Scientist: A histidine on a helix of the transcriptional regulator MraZ faces the second helix of our 94-residue minibinder.

The target sequence is: MFGGAHELSIDSKGRLAVPAKFRDILSRLYTPAVVATLESKHKLLMYPVAEWEKVAAQLLNLKVADNPVLRRFQNLLLHNAEILEWDSAGRVLVPAGLRKRVDFDREVVLVGRANRLELWGREQWEAEMVQALDDDPDELAFQLSQTDLQL

The starting binder is: SRRAVAEGAQSVLSEAQRLMQAAVQAGEHAEIQIHDVKAASKLKFKEKLFELRQRGLIDFAEADAAQEVVDQQLDELAEENVEVARELLRERSQ

Folding the sequences together gives this model.
Amino acid sequence: MFGGAHELSIDSKGRLAVPAKFRDILSRLYTPAVVATLESKHKLLMYPVAEWEKVAAQLLNLKVADNPVLRRFQNLLLHNAEILEWDSAGRVLVPAGLRKRVDFDREVVLVGRANRLELWGREQWEAEMVQALDDDPDELAFQLSQTDLQL
Amino acid sequence: SRRAVAEGAQSVLSEAQRLMQAAVQAGEHAEIQIHDVKAASKLKFKEKLFELRQRGLIDFAEADAAQEVVDQQLDELAEENVEVARELLRERSQ
């Protein structure tokens, strides 16, 4: 399973060095590639090929007849997906079509989220972390009490 | 190999046809669903070609040529299903 956050840079040619631990997981448990697509202006999703196929099947079966927001989201994920393979140095080329749609450029964070990776702009990732640290601890304690999680 | 490429292409095209026909039968939003199936199917075939390249069964040029052929076939399949969907919509509106 993918975990952790790695601060990285996209180079002037649009290449990103995928951390070796993620490449090892992909090569051993999946296919040595990722499917990258748009989720929003703030991040890209990167799936192992097999995990993408599960997501794609769900998206194709999603009934969105009267929900144009969900339909636009469905189309965003499906029509921007591209398979990326890394070179001998472990770098993938982030396609220009994806790079032109996000609000970040060079400074990024690659985040492991169990069955997928997420590529965030560093600024937005830091804003998310600040918000999480500023959340009301009493509200957090209440929400945790509604779960079986023990820290 | 030609056999592995042909089997992958047939698998993708058969599933695409099934899903596009289901979208036509559902009626509402059929054109959008047909184009979604087309996009997903093109990527799925590219994934199969990537696997064949990893196994050394085809090279980059063979994969590119095969992708171009199947992309064309998927475009044609989608166009055919869109036309059927439009005809059915016209019949229902009469």

Colleague: That is target H79. Every structure and binding effect we discuss is computed by prediction, not measured.

Scientist: The first trial is A39Q/L43F/F50K. Binder A39 touches target H79, L43 meets target W52, A81 and I83, and F50 covers target T31, P32, A33, I83 and E85. True or false: this costs binding.

Colleague: True, predicted binding falls sharply, and no reliable pose remains. Crowding or a charge on a hydrophobic patch could be responsible, but the substitutions can't be separated. The start remains the current lead.

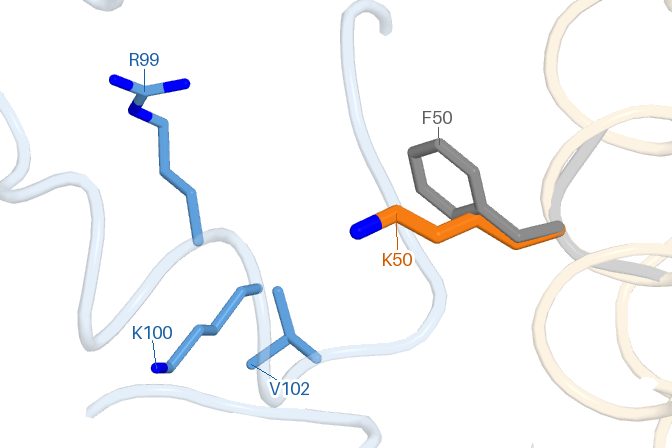
F50K near target R99, K100 and V102, with the old binder laid onto the new pose, the old side chain gray, the new orange and target residues blue. Dashes in these pictures mark polar contacts in a single prediction; the text follows the consensus of the predictions, so the two can differ.

Scientist: Binder loop residue H29 rests against target A65. Would swapping to H29I improve our hit?

Colleague: No, it's predicted to be a lateral change. Isoleucine also touches A65, suggesting that contact needs no histidine.

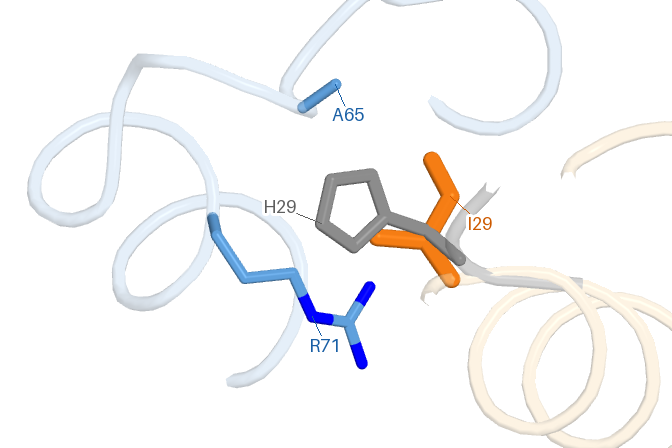
H29I beside target A65 and R71.

Scientist: On the second helix, D36 touches target L78 and hydrogen-bonds to H79. Would D36N bind weaker or stronger?

Colleague: Probably neither; the predictions are roughly equal. Asparagine keeps both contacts and bonds to target Q74, perhaps offset by packing lost elsewhere, at target R71 and L60. The current lead stands.

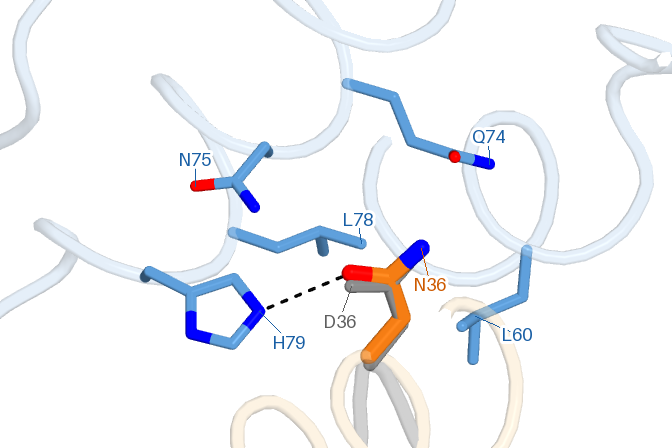
D36N among target Q74, L78 and H79.

Scientist: D36N/K38L/K44E also changes K38, which has no steady contact, and K44, which lies against target E53. True or false: binding suffers.

Colleague: True, the prediction is weaker. N36 again bonds to target Q74 and H79, and L38 finds no partner. Since D36N alone is neutral, I suspect repulsion between E44 and target E53.

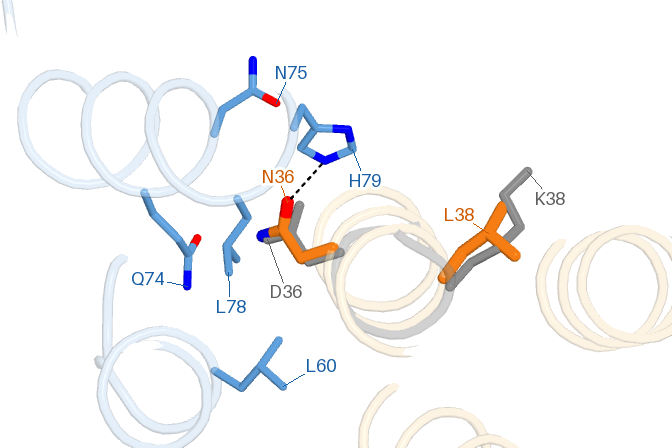
D36N/K38L with target Q74, L78 and H79.

Scientist: K46A/F50S replaces a lysine touching target I83 and the ring spanning target P32 and I83. Would that be an improvement?

Colleague: No, a large predicted setback, with no dependable placement of the binder. Shortening both side chains probably removes too much packing.

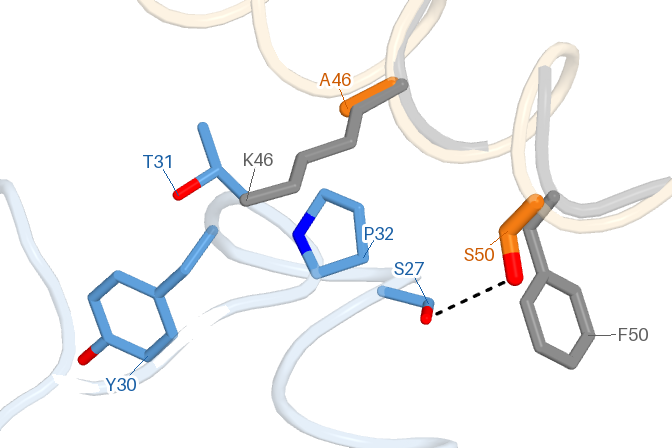
K46A/F50S near target S27, Y30, T31 and P32, with the old binder laid onto the new pose.

Scientist: Next is V24S/K44L/F60R. V24, on the first helix, has no steady contact, K44 meets target E53, and F60, on the third, grazes target E85. Weaker or stronger?

Colleague: Much weaker, by prediction, and the pose is uncertain. Those sparse contacts don't explain it, though replacing two hydrophobic residues might disturb the binder's fold.

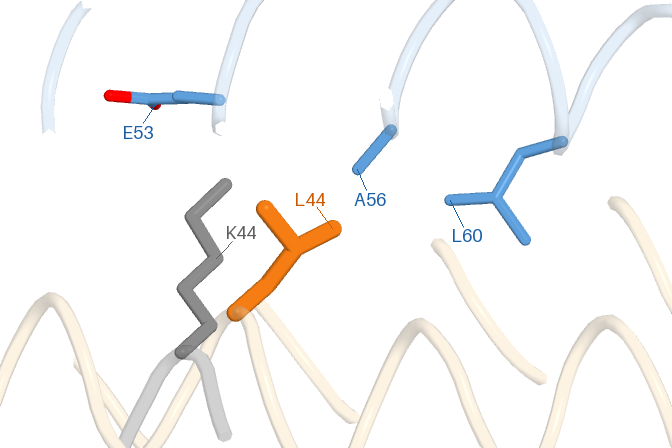
K44L with target E53, A56 and L60.

Scientist: In I32E/H35S/K48R, I32 leans on target R71, H35 brushes target H79, and K48 lacks a steady partner. True or false: this costs binding.

Colleague: False; it gains predicted binding and becomes the current lead. E32 forms a salt bridge with target R71, while S35 and R48 add no contacts. Charge pairing is a plausible reason, but no variant isolates it.

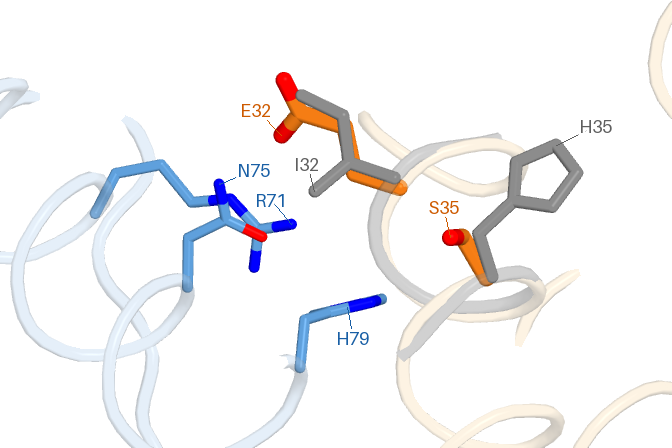
I32E/H35S near target R71, N75 and H79.

Scientist: E32W/Q54F replaces that bridging glutamate and a glutamine touching target P32. Would it improve on the current lead?

Colleague: No, the computed change is lateral. W32 lies against target V64 and R71, and F54 keeps the contact with target P32. Packing may compensate for the lost salt bridge.

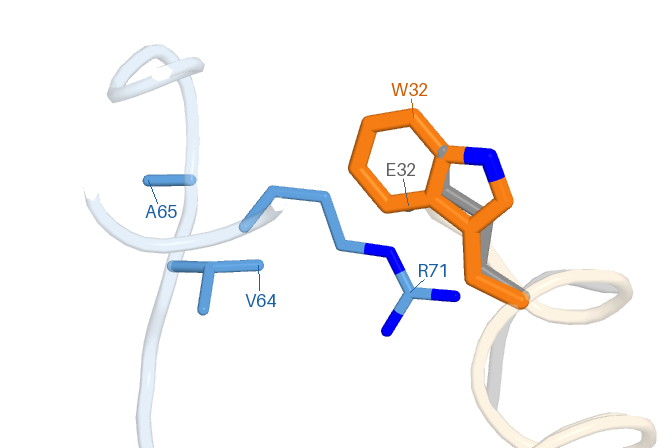
E32W beside target V64, A65 and R71.

Scientist: E32Y/A39T changes the same glutamate and the alanine against target H79. Weaker or stronger?

Colleague: Weaker is the expectation. Y32 touches target R71 and T39 hydrogen-bonds to target H79, but R71 loses its salt bridges to binder positions 32 and 36. That loss may outweigh the new bonds.

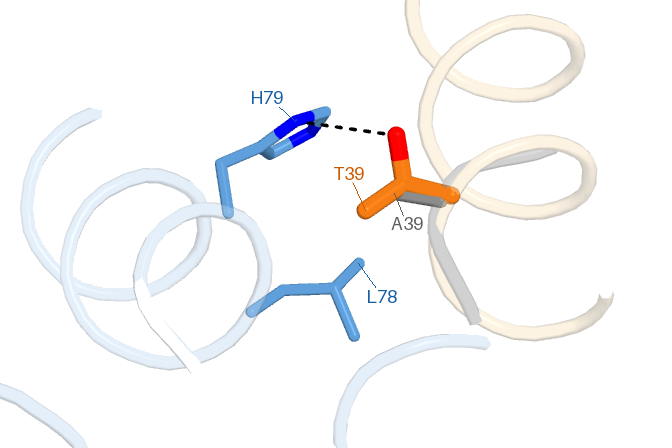
A39T beside target L78 and H79.

Scientist: Consider D36W/E47K. D36 engages target R71, L78 and H79, while E47 touches target V49 and E53. True or false: binding is lost.

Colleague: True, a large predicted loss, without a trustworthy pose. Lysine ought to suit the acidic E53, so I suspect tryptophan's bulk, though neither is tested alone.

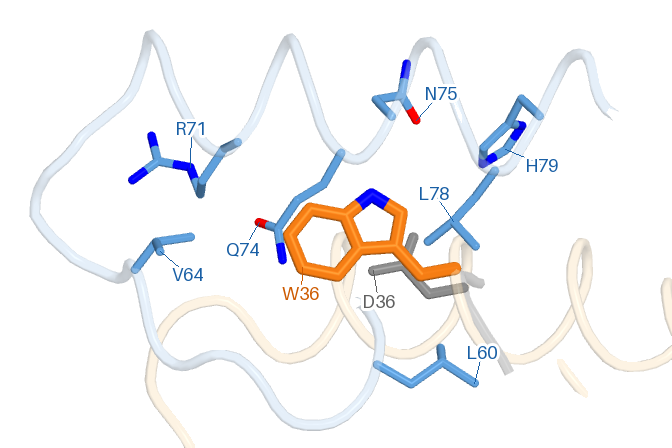
D36W among target R71, Q74, L78 and H79.

Scientist: V37 only just reaches target L60. Would V37Y improve our hit?

Colleague: No, a predicted setback. Tyrosine settles against L60 and binder K44 bridges to target E53, but contacts with target A65 and P32 disappear. The larger ring may shift the binder, loosening both ends of the interface.

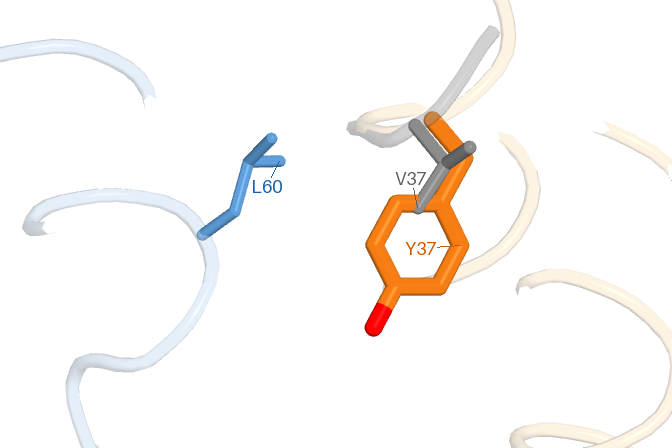
V37Y beside target L60.

Scientist: In K44L/R53S, K44 now grazes target E53, and R53 forms a salt bridge with target E85. Weaker or stronger?

Colleague: Far weaker in the prediction, with no reliable pose. Losing the bridge could matter, but both trials containing K44L fare badly, so either substitution may contribute.

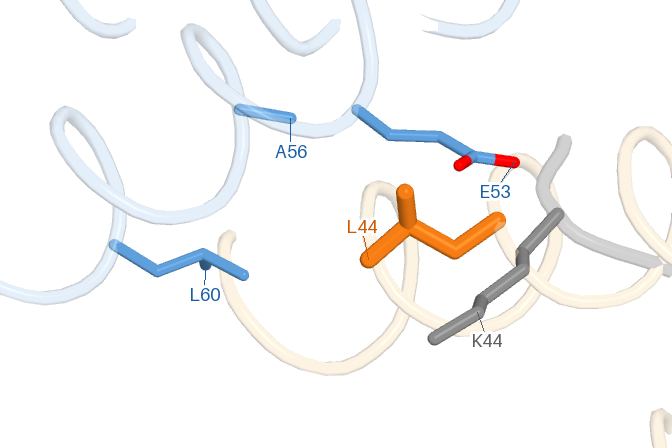
K44L near target E53, A56 and L60.

Scientist: E47I replaces the glutamate against target V49 and E53. True or false: it costs binding.

Colleague: False; predicted binding rises slightly, making this the current lead. Isoleucine keeps the contact with the hydrophobic V49 and presumably relieves repulsion from E53.

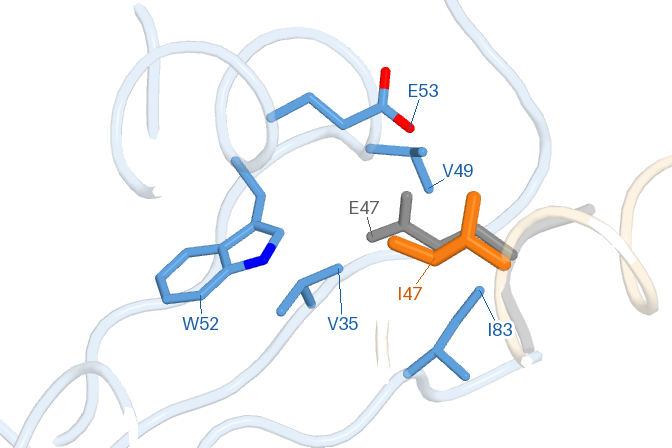
E47I among target V49, W52, E53 and I83.

Scientist: A40 sits against target L60. Would swapping to A40S help?

Colleague: No, it's modelled as a lateral change, so alanine stays. Serine keeps the contact, probably because it is nearly as small.

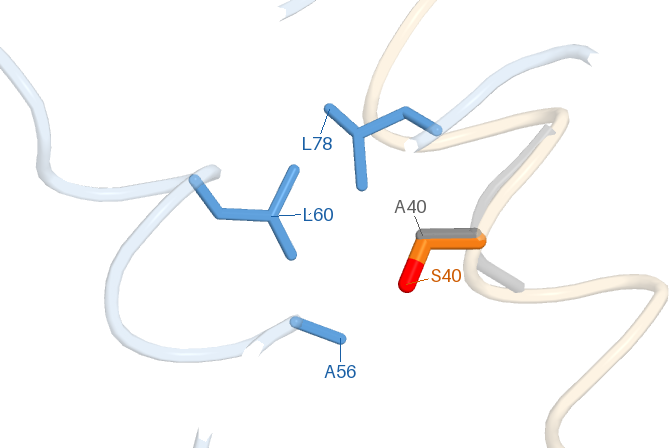
A40S near target A56, L60 and L78.

Scientist: Now D36Y/A40W/F50Y. D36 engages target R71, L78 and H79, A40 meets target L60, and F50 covers the target patch around P32 and I83. Weaker or stronger?

Colleague: Much weaker, as computed. Yet all three rings make contact: Y36 bonds to the backbone of target R71, W40 touches target L60 and L78, and Y50 bonds to the backbone of target P32. Crowding or the lost D36 salt bridge might explain it; added contacts guarantee nothing.

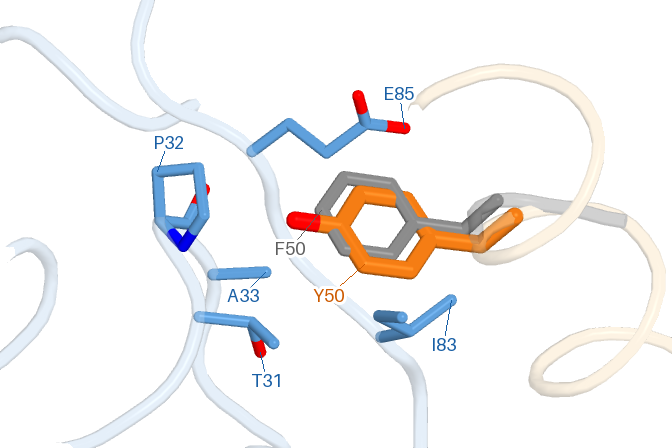
F50Y among target T31, P32, A33, I83 and E85.

Scientist: H29V/D36N changes the histidine on target A65 and that same aspartate. True or false: this costs binding.

Colleague: False; it gains slightly in the prediction and becomes the current lead. V29 touches target A65 and R71, N36 bonds to target Q74 and H79, and binder S35 also bonds to H79. D36N is neutral in the starting design, so the gain may depend on valine or the intervening substitutions.

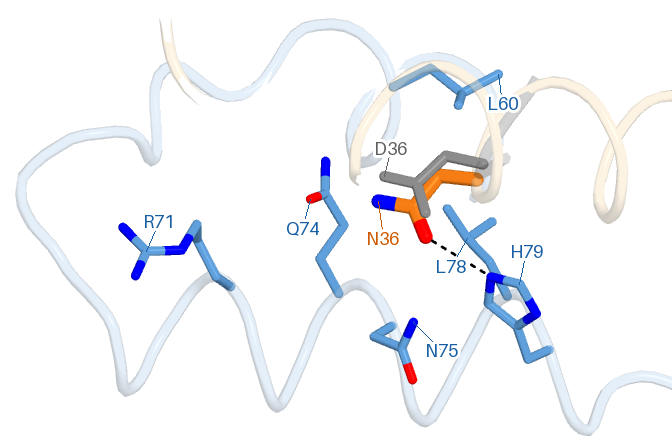
D36N among target R71, Q74, L78 and H79.

Scientist: A39 still touches target H79. Would A39Q alone improve our hit?

Colleague: No, predicted binding is about level, so it isn't kept. Glutamine maintains that contact, with small gains and losses elsewhere. This tolerance points toward L43F or F50K in the first trial, although the background differs.

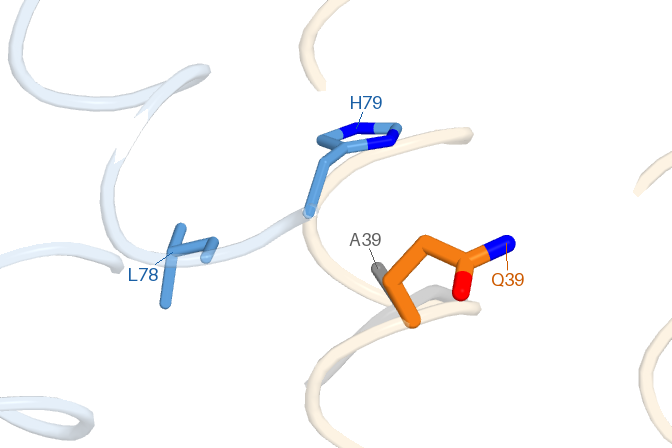
A39Q beside target L78 and H79.

Scientist: Which design ranks best overall?

Colleague: The one carrying H29V/I32E/H35S/D36N/E47I/K48R, predicted to bind far better than the start, with a confidently modelled interface.

Its sequence is: SRRAVAEGAQSVLSEAQRLMQAAVQAGEVAEEQISNVKAASKLKFKIRLFELRQRGLIDFAEADAAQEVVDQQLDELAEENVEVARELLRERSQ

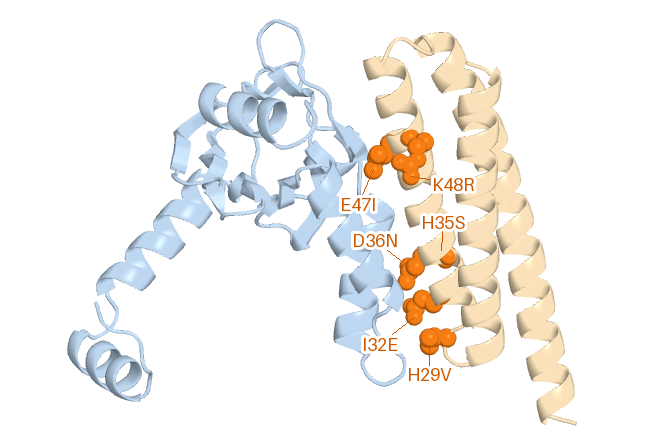
The final complex, with the target pale blue, the binder pale orange and side chains that differ from the start as orange spheres.

Scientist: What does this target want from a binder?

Colleague: The predictions favor an interface carried mostly by one helix. Its hydrophobic face puts L43 against target W52 and I83, I47 against target V49, and F50 across target P32, A33 and I83. Polar partners flank that face: N36 for target Q74 and H79, S35 for H79, E32 for target R71, and R53 for target E85. Several of these are judged only in combination.

There is some latitude: binder position 29 accepts a branched hydrophobic residue, 39 alanine or glutamine, and 40 alanine or serine, while 32 tolerates tryptophan alongside Q54F. The predictions disfavor acids at binder positions 44 and 47, near target E53, and variants with large rings at 36, 37 or 40. They also argue against combinations that remove the binder's F50, K44 or R53.